Client: One residue stands out on this target, a helix aspartate that the starting nanobody meets with both an arginine and a leucine. The target is a DUF1488 domain-containing protein from Shewanella.
Target sequence: MNQNLIFGDDVTALESAVRFSAQQQGQVIQCLISFSSLTKLSSLLVTVNNAVTVFEQIRFDIEELAEKAIKDELFEDDGSILL
Starting nanobody: QVQLQESGGGLVQAGGSLRLSCAASGSISRFVKFDWDRQAPGKQRELVATILIGSRTNYADSVKGRFTISRDNAKNTVYLQMNSLKPEDTAVYYCNAIRLIKGGNLDEYWGQGTQVTVSS

Computed backbone of the complex, before any changes:
Amino acid sequence: MNQNLIFGDDVTALESAVRFSAQQQGQVIQCLISFSSLTKLSSLLVTVNNAVTVFEQIRFDIEELAEKAIKDELFEDDGSILL
Amino acid sequence: QVQLQESGGGLVQAGGSLRLSCAASGSISRFVKFDWDRQAPGKQRELVATILIGSRTNYADSVKGRFTISRDNAKNTVYLQMNSLKPEDTAVYYCNAIRLIKGGNLDEYWGQGTQVTVSS
Repeated sequence: MNQNLIFGDDVTALESAVRFSAQQQGQVIQCLISFSSLTKLSSLLVTVNNAVTVFEQIRFDIEELAEKAIKDELFEDDGSILL
Repeated sequence: QVQLQESGGGLVQAGGSLRLSCAASGSISRFVKFDWDRQAPGKQRELVATILIGSRTNYADSVKGRFTISRDNAKNTVYLQMNSLKPEDTAVYYCNAIRLIKGGNLDEYWGQGTQVTVSS
């Protein structure tokens, strides 16, 4: 059912969020997860210095969260997913 | 508006079992994470168990192999099965849930807590 989503390795720390991408049947979906959301999910204080490390530690959980958002059609106006 | 209510706490002898319930007043299908936390007197709140919408679970080292978190979407309820209880498991247990909403916000909901007391 949700097995046509593929998550890329293009994980990039921005000023207050981590950017990553999902792909659904060739369509690229841009995703952001805020440092606040990362902190809530990981229970670790997230800053720009550790954001990618924390993302990688809980990547599977973040990907499940993104998949849920996509299934529930929580797209922003530009087609992106904010977490 | 979703409200969370814990139940199933009480007094139990060491080695015994309890099953905690966290009942939601609305559908839990929109929630992405449920936690059980606990807090003993004079100690910091501790994450005990986590279950995600896809049924993936995580546990604190102190409870692995003894506690099991599960959920029943049809009953809008999350459970914590606690086996082989020890006096150090004595605490108030809290249910916490996180709902993803549009705009990148995570809404957080807490129950009021249920007391678990394990006697020697």
What does the site look like?

Consultant: The structures and the outcomes discussed here are all computed; none is measured. Numbering is sequential along each chain. The aspartate is target D61. It shares a helix with I58, E64, L65, K68, A69 and D72, beside a second helix carrying S37, K40 and L41, a loop with L74, F75 and E76, and a final strand with L82 and L83. So greasy patches sit among charges. In the starting model, binder CDR2 places L52 and R56 at D61 and I53 on K68. CDR1 brings S29, V32 and K33 to K68, L65 and the K40-L41 backbone. CDR3 lays L100 over L65, A69, L74 and L83, with G103 at E76 and L106 on S37 and K40.

Client: Take CDR3 first. What does G103->K do?

Consultant: The modelled interaction is essentially unchanged, so the parent stays as it is. Binder G103 makes a backbone hydrogen bond to target E76. K103 loses it and only grazes E76 and L82. Lysine's positive charge near the acidic E76 may offset the loss.

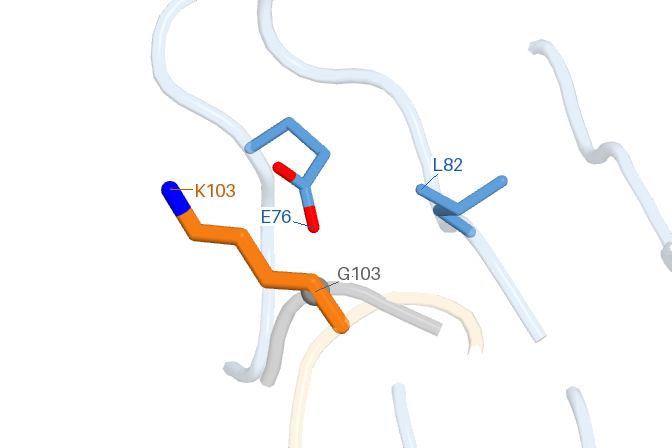
G103->K, with the old side chain in gray, the new one in orange and target residues E76 and L82 in blue. These views use one predicted model apiece and draw its polar contacts as dashes; some don't hold up in repeat predictions, and the text doesn't count them.

Client: And S29->W, in CDR1?

Consultant: This replacement leaves predicted binding about where it was, and the parent is kept. S29 reaches target K68 through a backbone hydrogen bond, and W29 makes the same bond. The large ring adds no listed contact of its own, which probably explains the lack of change.

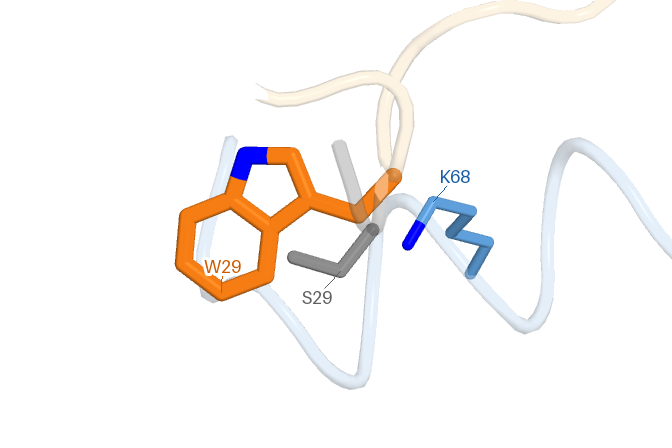
S29->W beside target residue K68.

Client: What about L100->Y, in the middle of CDR3?

Consultant: The modelled interaction gets much stronger, and Y100 enters the parent. L100 packs against target L65, A69, L74 and L83. Y100 keeps most of that greasy surface, adds L82, and its side chain hydrogen-bonds to the L82 backbone. A broad aromatic ring likely suits this patch; whether the hydrogen bond matters too, this variant alone can't say.

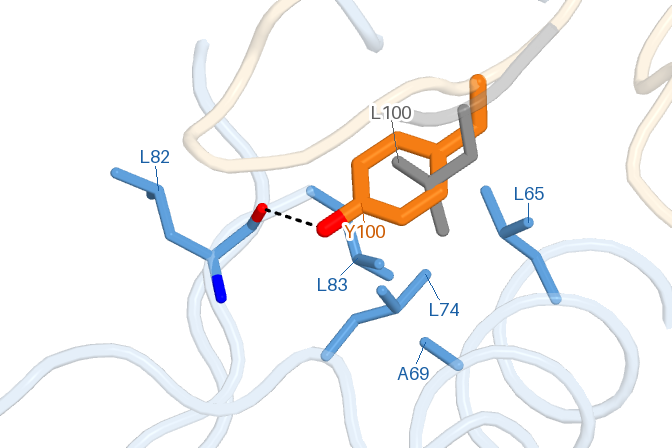
L100->Y among target residues L65, A69, L74, L82 and L83.

Client: With Y100 in place, what does I53->L do in CDR2?

Consultant: It is predicted to impair binding, and I53 stays. I53 packs on target D61, E64 and L65; L53 touches E64, L65 and K68 instead. Neighboring S55 also loses its backbone hydrogen bond to D61. The two side chains are equally greasy, so the difference is probably one of shape.

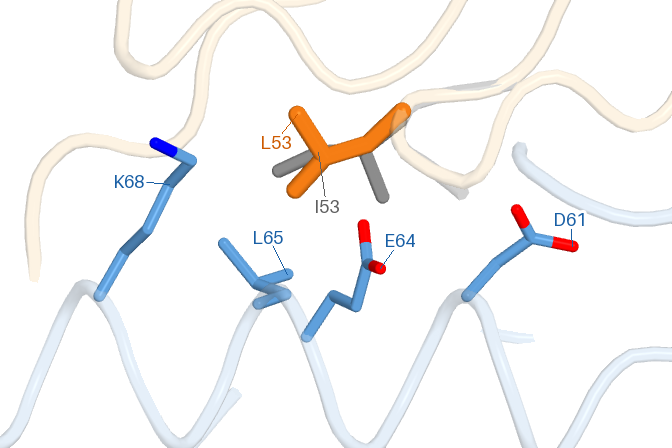
I53->L near target residues D61, E64, L65 and K68.

Client: Now a double variant in CDR3, I98->M/Y100->P?

Consultant: The modelled interaction becomes far weaker, and the parent is unchanged. M98 gives up the contact I98 has with target K40. P100 keeps only L65, losing L74, L82, L83 and the hydrogen bond to the L82 backbone. Proline has no aromatic ring to cover the patch, a likely factor, though the pair can't be separated here.

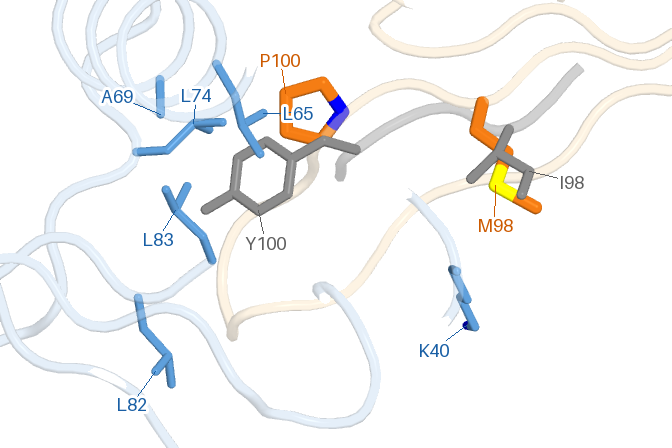
I98->M/Y100->P, with target residues K40, L65, A69, L74, L82 and L83.

Client: And a CDR2 pair, L52->A/R56->N?

Consultant: Predicted binding worsens, so both original residues remain. L52 packs on target I58 and D61, while the smaller A52 reaches only D61. R56, whose side chain hydrogen-bonds to the Q57 backbone in this parent, gives way to an N56 that makes only slight contact with D61. Lost greasy surface is a plausible cause, but the blame can't be divided.

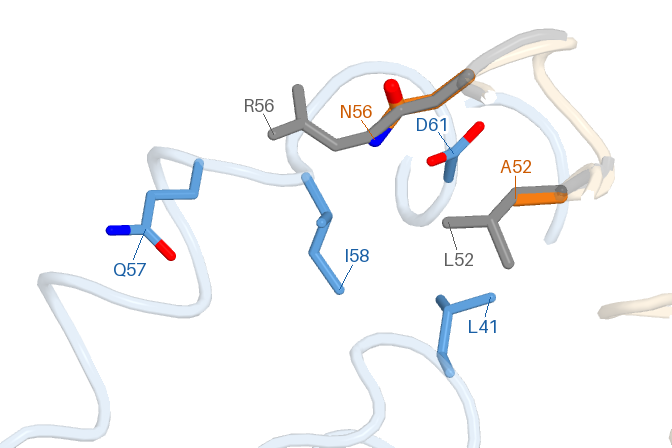
L52->A/R56->N around target residues L41, Q57, I58 and D61.

Client: Position 56 again, alone this time: R56->T?

Consultant: This one is predicted to improve binding, and T56 joins Y100 in the parent. The arginine's bond to the target Q57 backbone disappears. In exchange, T56 hydrogen-bonds to D61 through both its backbone and its side chain. A short polar side chain seems to suit the acidic D61.

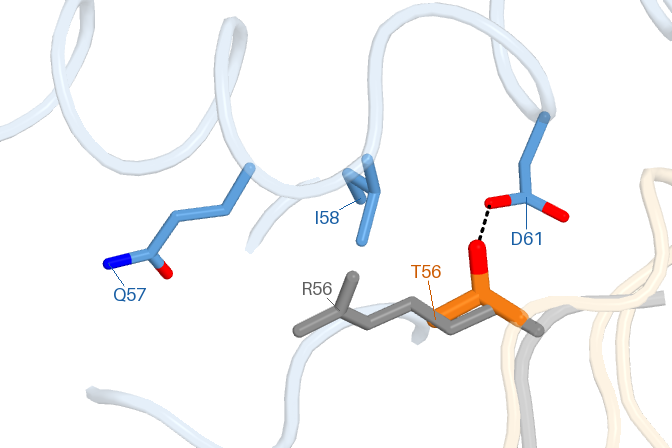
R56->T beside target residues Q57, I58 and D61.

Client: In CDR1, how does R30->K fare?

Consultant: There is no real change in the prediction, and R30 is retained. R30 forms a salt bridge with target D72 and packs on L74; K30 does both as well. Keeping the positive charge opposite D72 probably accounts for the tie.

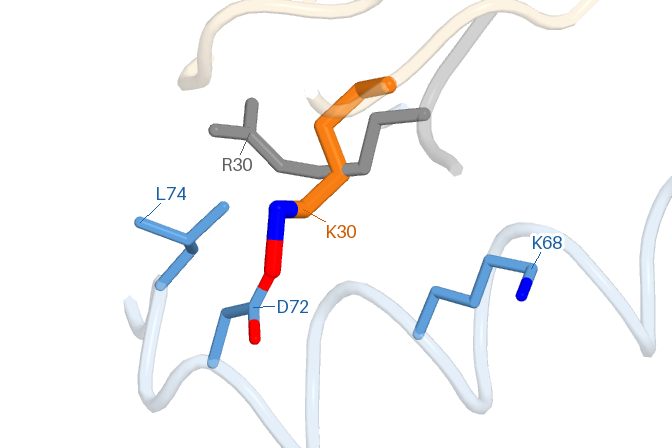
R30->K near target residues K68, D72 and L74.

Client: Next, two greasy replacements together in CDR2, G54->L/T56->I?

Consultant: The modelled interaction gets much weaker, and neither is kept. L54 retains G54's backbone hydrogen bond to target D61 and adds packing on F60, D61 and E64. I56, however, only packs on D61, losing both of T56's hydrogen bonds, and S55 loses its own bond there. Greasy side chains are a poor match for acidic neighbors, a likely reason, with the two shares unknown.

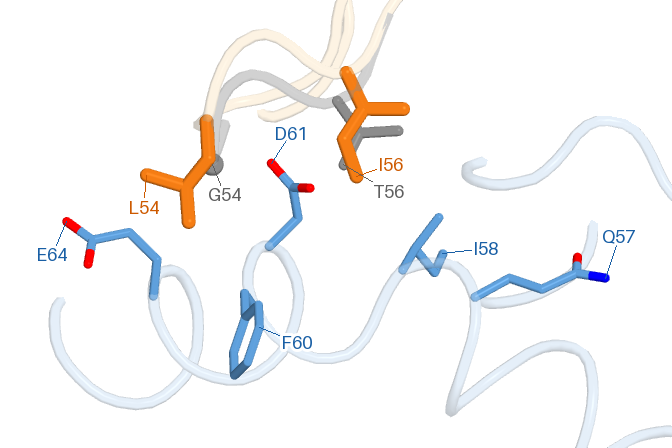
G54->L/T56->I with target residues Q57, I58, F60, D61 and E64.

Client: Back at position 103, what about G103->L?

Consultant: It is expected to bind less well, and the glycine stays. In this parent G103 has backbone hydrogen bonds with target E76 and L82. L103 has neither and merely packs on E76, while neighboring K102 drops its side-chain bond to the F75 backbone. Unlike lysine, leucine brings no charge to answer E76, which may be why it does worse.

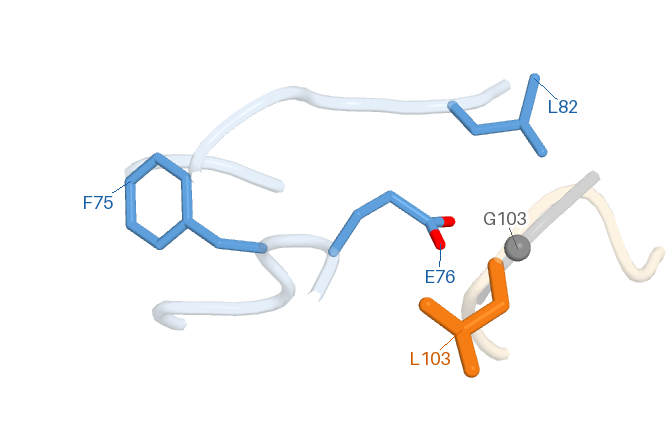
G103->L beside target residues F75, E76 and L82.

Client: If T56 is left alone, what does G54->L do by itself?

Consultant: It still weakens the modelled interaction, so the parent keeps G54. L54 again packs on target F60, D61 and E64 while holding its backbone bond to D61, and S55 again loses one. A greasy side chain beside two acids probably gains little. The earlier double variant fell further, which suggests that T56->I adds harm of its own.

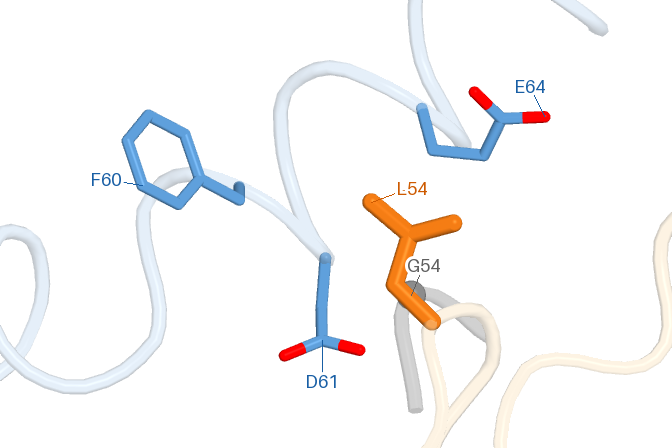
G54->L alone, near target residues F60, D61 and E64.

Client: A CDR1 pair now: I28->T/V32->A?

Consultant: Together they are predicted to improve binding, and both enter the parent. Neither I28 nor T28 has a steady contact with the target. A32, though smaller than V32, still packs on target L41 and L65, and K33 now packs on L41 too. That modest gain doesn't fully explain the result, and nothing shows which replacement is responsible.

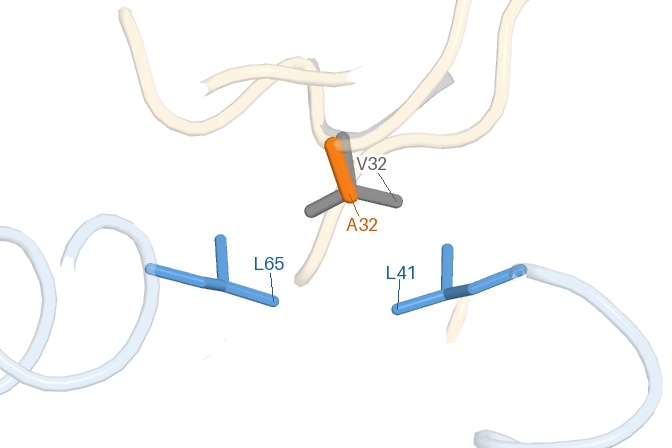
V32->A, half of this pair, against target residues L41 and L65.

Client: With T28 and A32 in the parent, what about K33->W/I53->H?

Consultant: Predicted binding drops sharply, and the parent stands. K33 hydrogen-bonds to the target K40 backbone and packs on L41; I53 packs on D61, E64, L65 and K68. With both replaced, the model doesn't settle on a reliable placement for either new side chain, so their contacts can't be read. Losing lysine's polar end and isoleucine's greasy surface may both contribute.

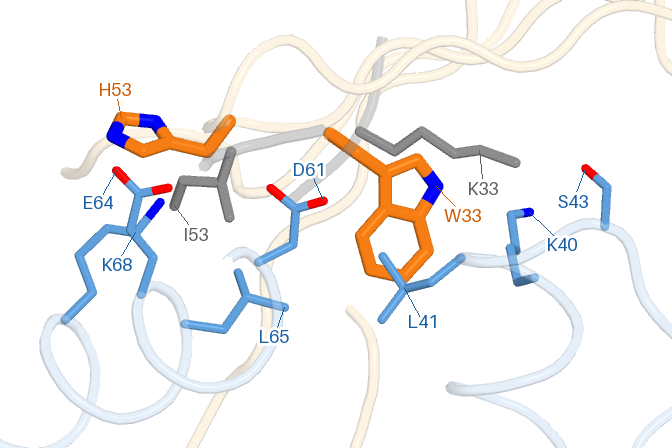
K33->W/I53->H around target residues K40, L41, S43, D61, E64, L65 and K68.

Client: At the far end of CDR3, L106->Y?

Consultant: Its predicted binding is level with the parent's, so L106 remains. Both side chains pack on target S37 and K40. Y106 also reaches L83, while A32 loses its contact with L41. The larger ring seems to fit without adding a net benefit.

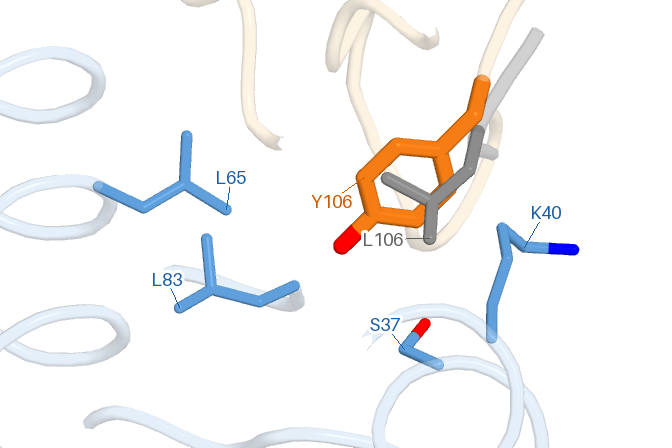
L106->Y near target residues S37, K40, L65 and L83.

Client: Does Y100 need its hydroxyl? What happens with Y100->F?

Consultant: The modelled interaction barely moves, and Y100 is kept. F100 still packs on target L65, A69, L82 and L83, but loses L74 and the hydrogen bond to the L82 backbone. The aromatic ring therefore seems to matter more than the hydroxyl.

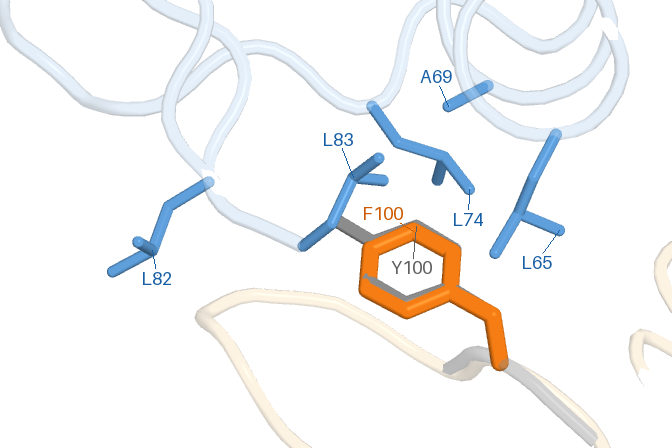
Y100->F among target residues L65, A69, L74, L82 and L83.

Client: G54->L once more, now that the parent carries T28 and A32?

Consultant: It is again predicted to impair binding, and G54 stays. The leucine packs on target F60, D61 and E64 as before, yet S55 and T56 both lose backbone hydrogen bonds to D61. The same mismatch of greasy side chain and acids remains the likeliest reading.

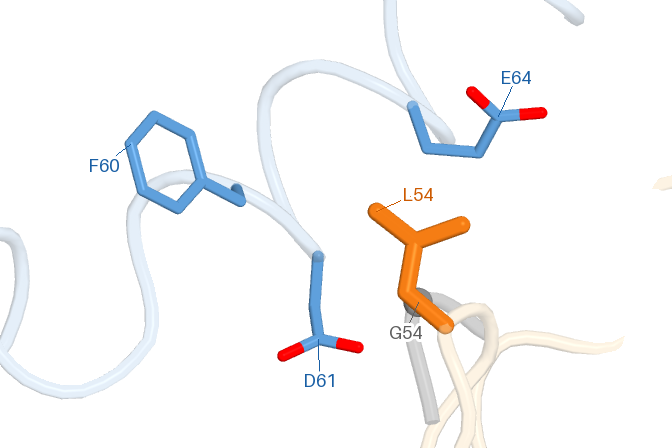
G54->L in the newer parent, with target residues F60, D61 and E64.

Client: What about L52->M, also in CDR2?

Consultant: The modelled interaction weakens greatly, so L52 holds its place. M52 keeps target I58 and D61 and even adds L41. Against that, S55 and T56 lose backbone hydrogen bonds to D61, and A32 loses L41. Those lost polar bonds may outweigh the extra packing.

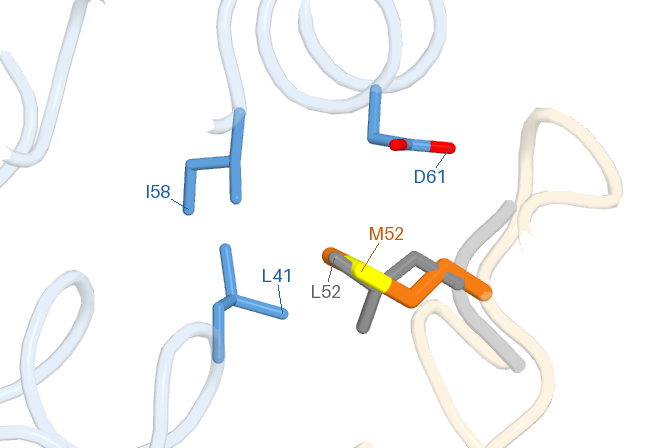
L52->M beside target residues L41, I58 and D61.

Client: And L52->I, a closer relative?

Consultant: This too is predicted to bind far less well, and the parent is unchanged. I52 packs on target D61 but no longer on I58. T56 loses its backbone bond to D61, and Y100 its contact with L82. Leucine and isoleucine are equally greasy, so shape is the probable difference.

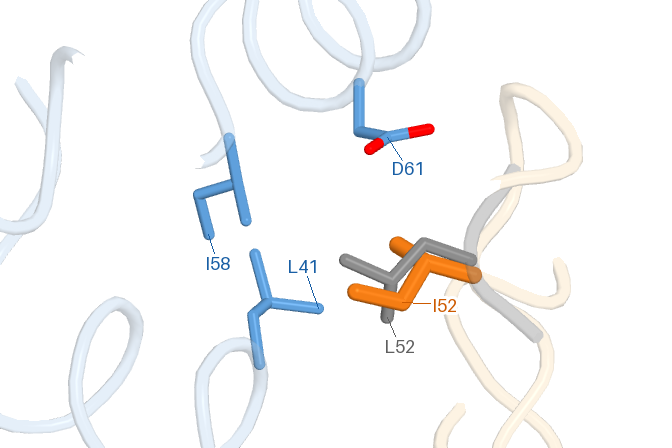
L52->I beside target residues L41, I58 and D61.

Client: Finally a pair across two loops, S55->D/I98->N?

Consultant: Predicted binding holds steady, and the parent is retained. D55 keeps S55's backbone hydrogen bond to target D61, which may explain the tolerance. N98 has no steady contact, where I98 only grazed L41. K33 trades its bond to the K40 backbone for packing on K40. Small opposing effects could be hidden in the pair.

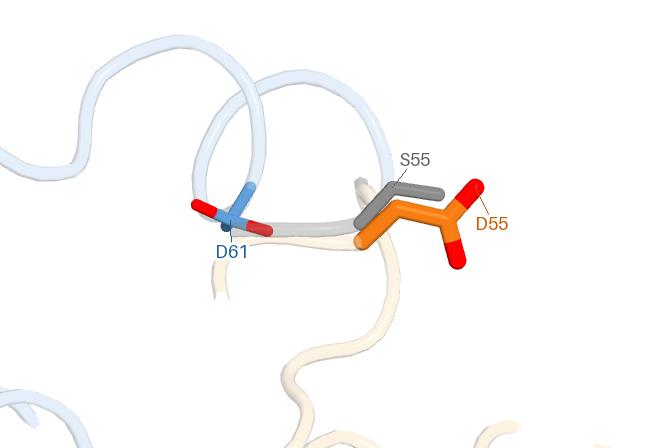
S55->D, half of this pair, beside target residue D61.

Client: Which design is best overall, then?

Consultant: The parent carrying L100->Y, R56->T, I28->T and V32->A. Its modelled interaction is much stronger than the starting design's.
Best design: QVQLQESGGGLVQAGGSLRLSCAASGSTSRFAKFDWDRQAPGKQRELVATILIGSTTNYADSVKGRFTISRDNAKNTVYLQMNSLKPEDTAVYYCNAIRYIKGGNLDEYWGQGTQVTVSS

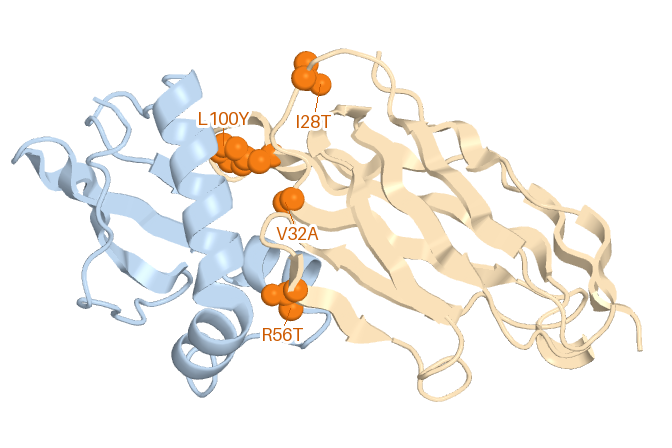
The whole final complex, target in pale blue and binder in pale orange, with side chains that differ from the start as orange spheres.

Client: So what does this target want from a binder?

Consultant: The predictions favor an aromatic side chain at binder position 100, over target L65, A69, L82 and L83; tyrosine and phenylalanine score alike there. Around D61 they favor a close-fitting CDR2: leucine at 52, where methionine and isoleucine both do badly, isoleucine at 53 rather than leucine, glycine at 54, and a short polar threonine at 56.

Position 30 wants a positive charge facing D72, and either arginine or lysine serves. Position 106 accepts leucine or tyrosine. Position 103 tolerates glycine or lysine near E76, but not leucine. Position 29 tolerates even tryptophan.

Some lessons stay tentative because replacements came together. Alanine at 32 looks suitable, but its benefit is shared with T28. Lysine at 33 looks worth keeping, though it was only replaced alongside I53. Positions 55 and 98 seem tolerant, judged only as a pair.

What the predictions advise against is greasy bulk beside D61 and E64, as with leucine at 54, even when it adds contacts. They also disfavor altering L52, and giving up the aromatic ring at 100.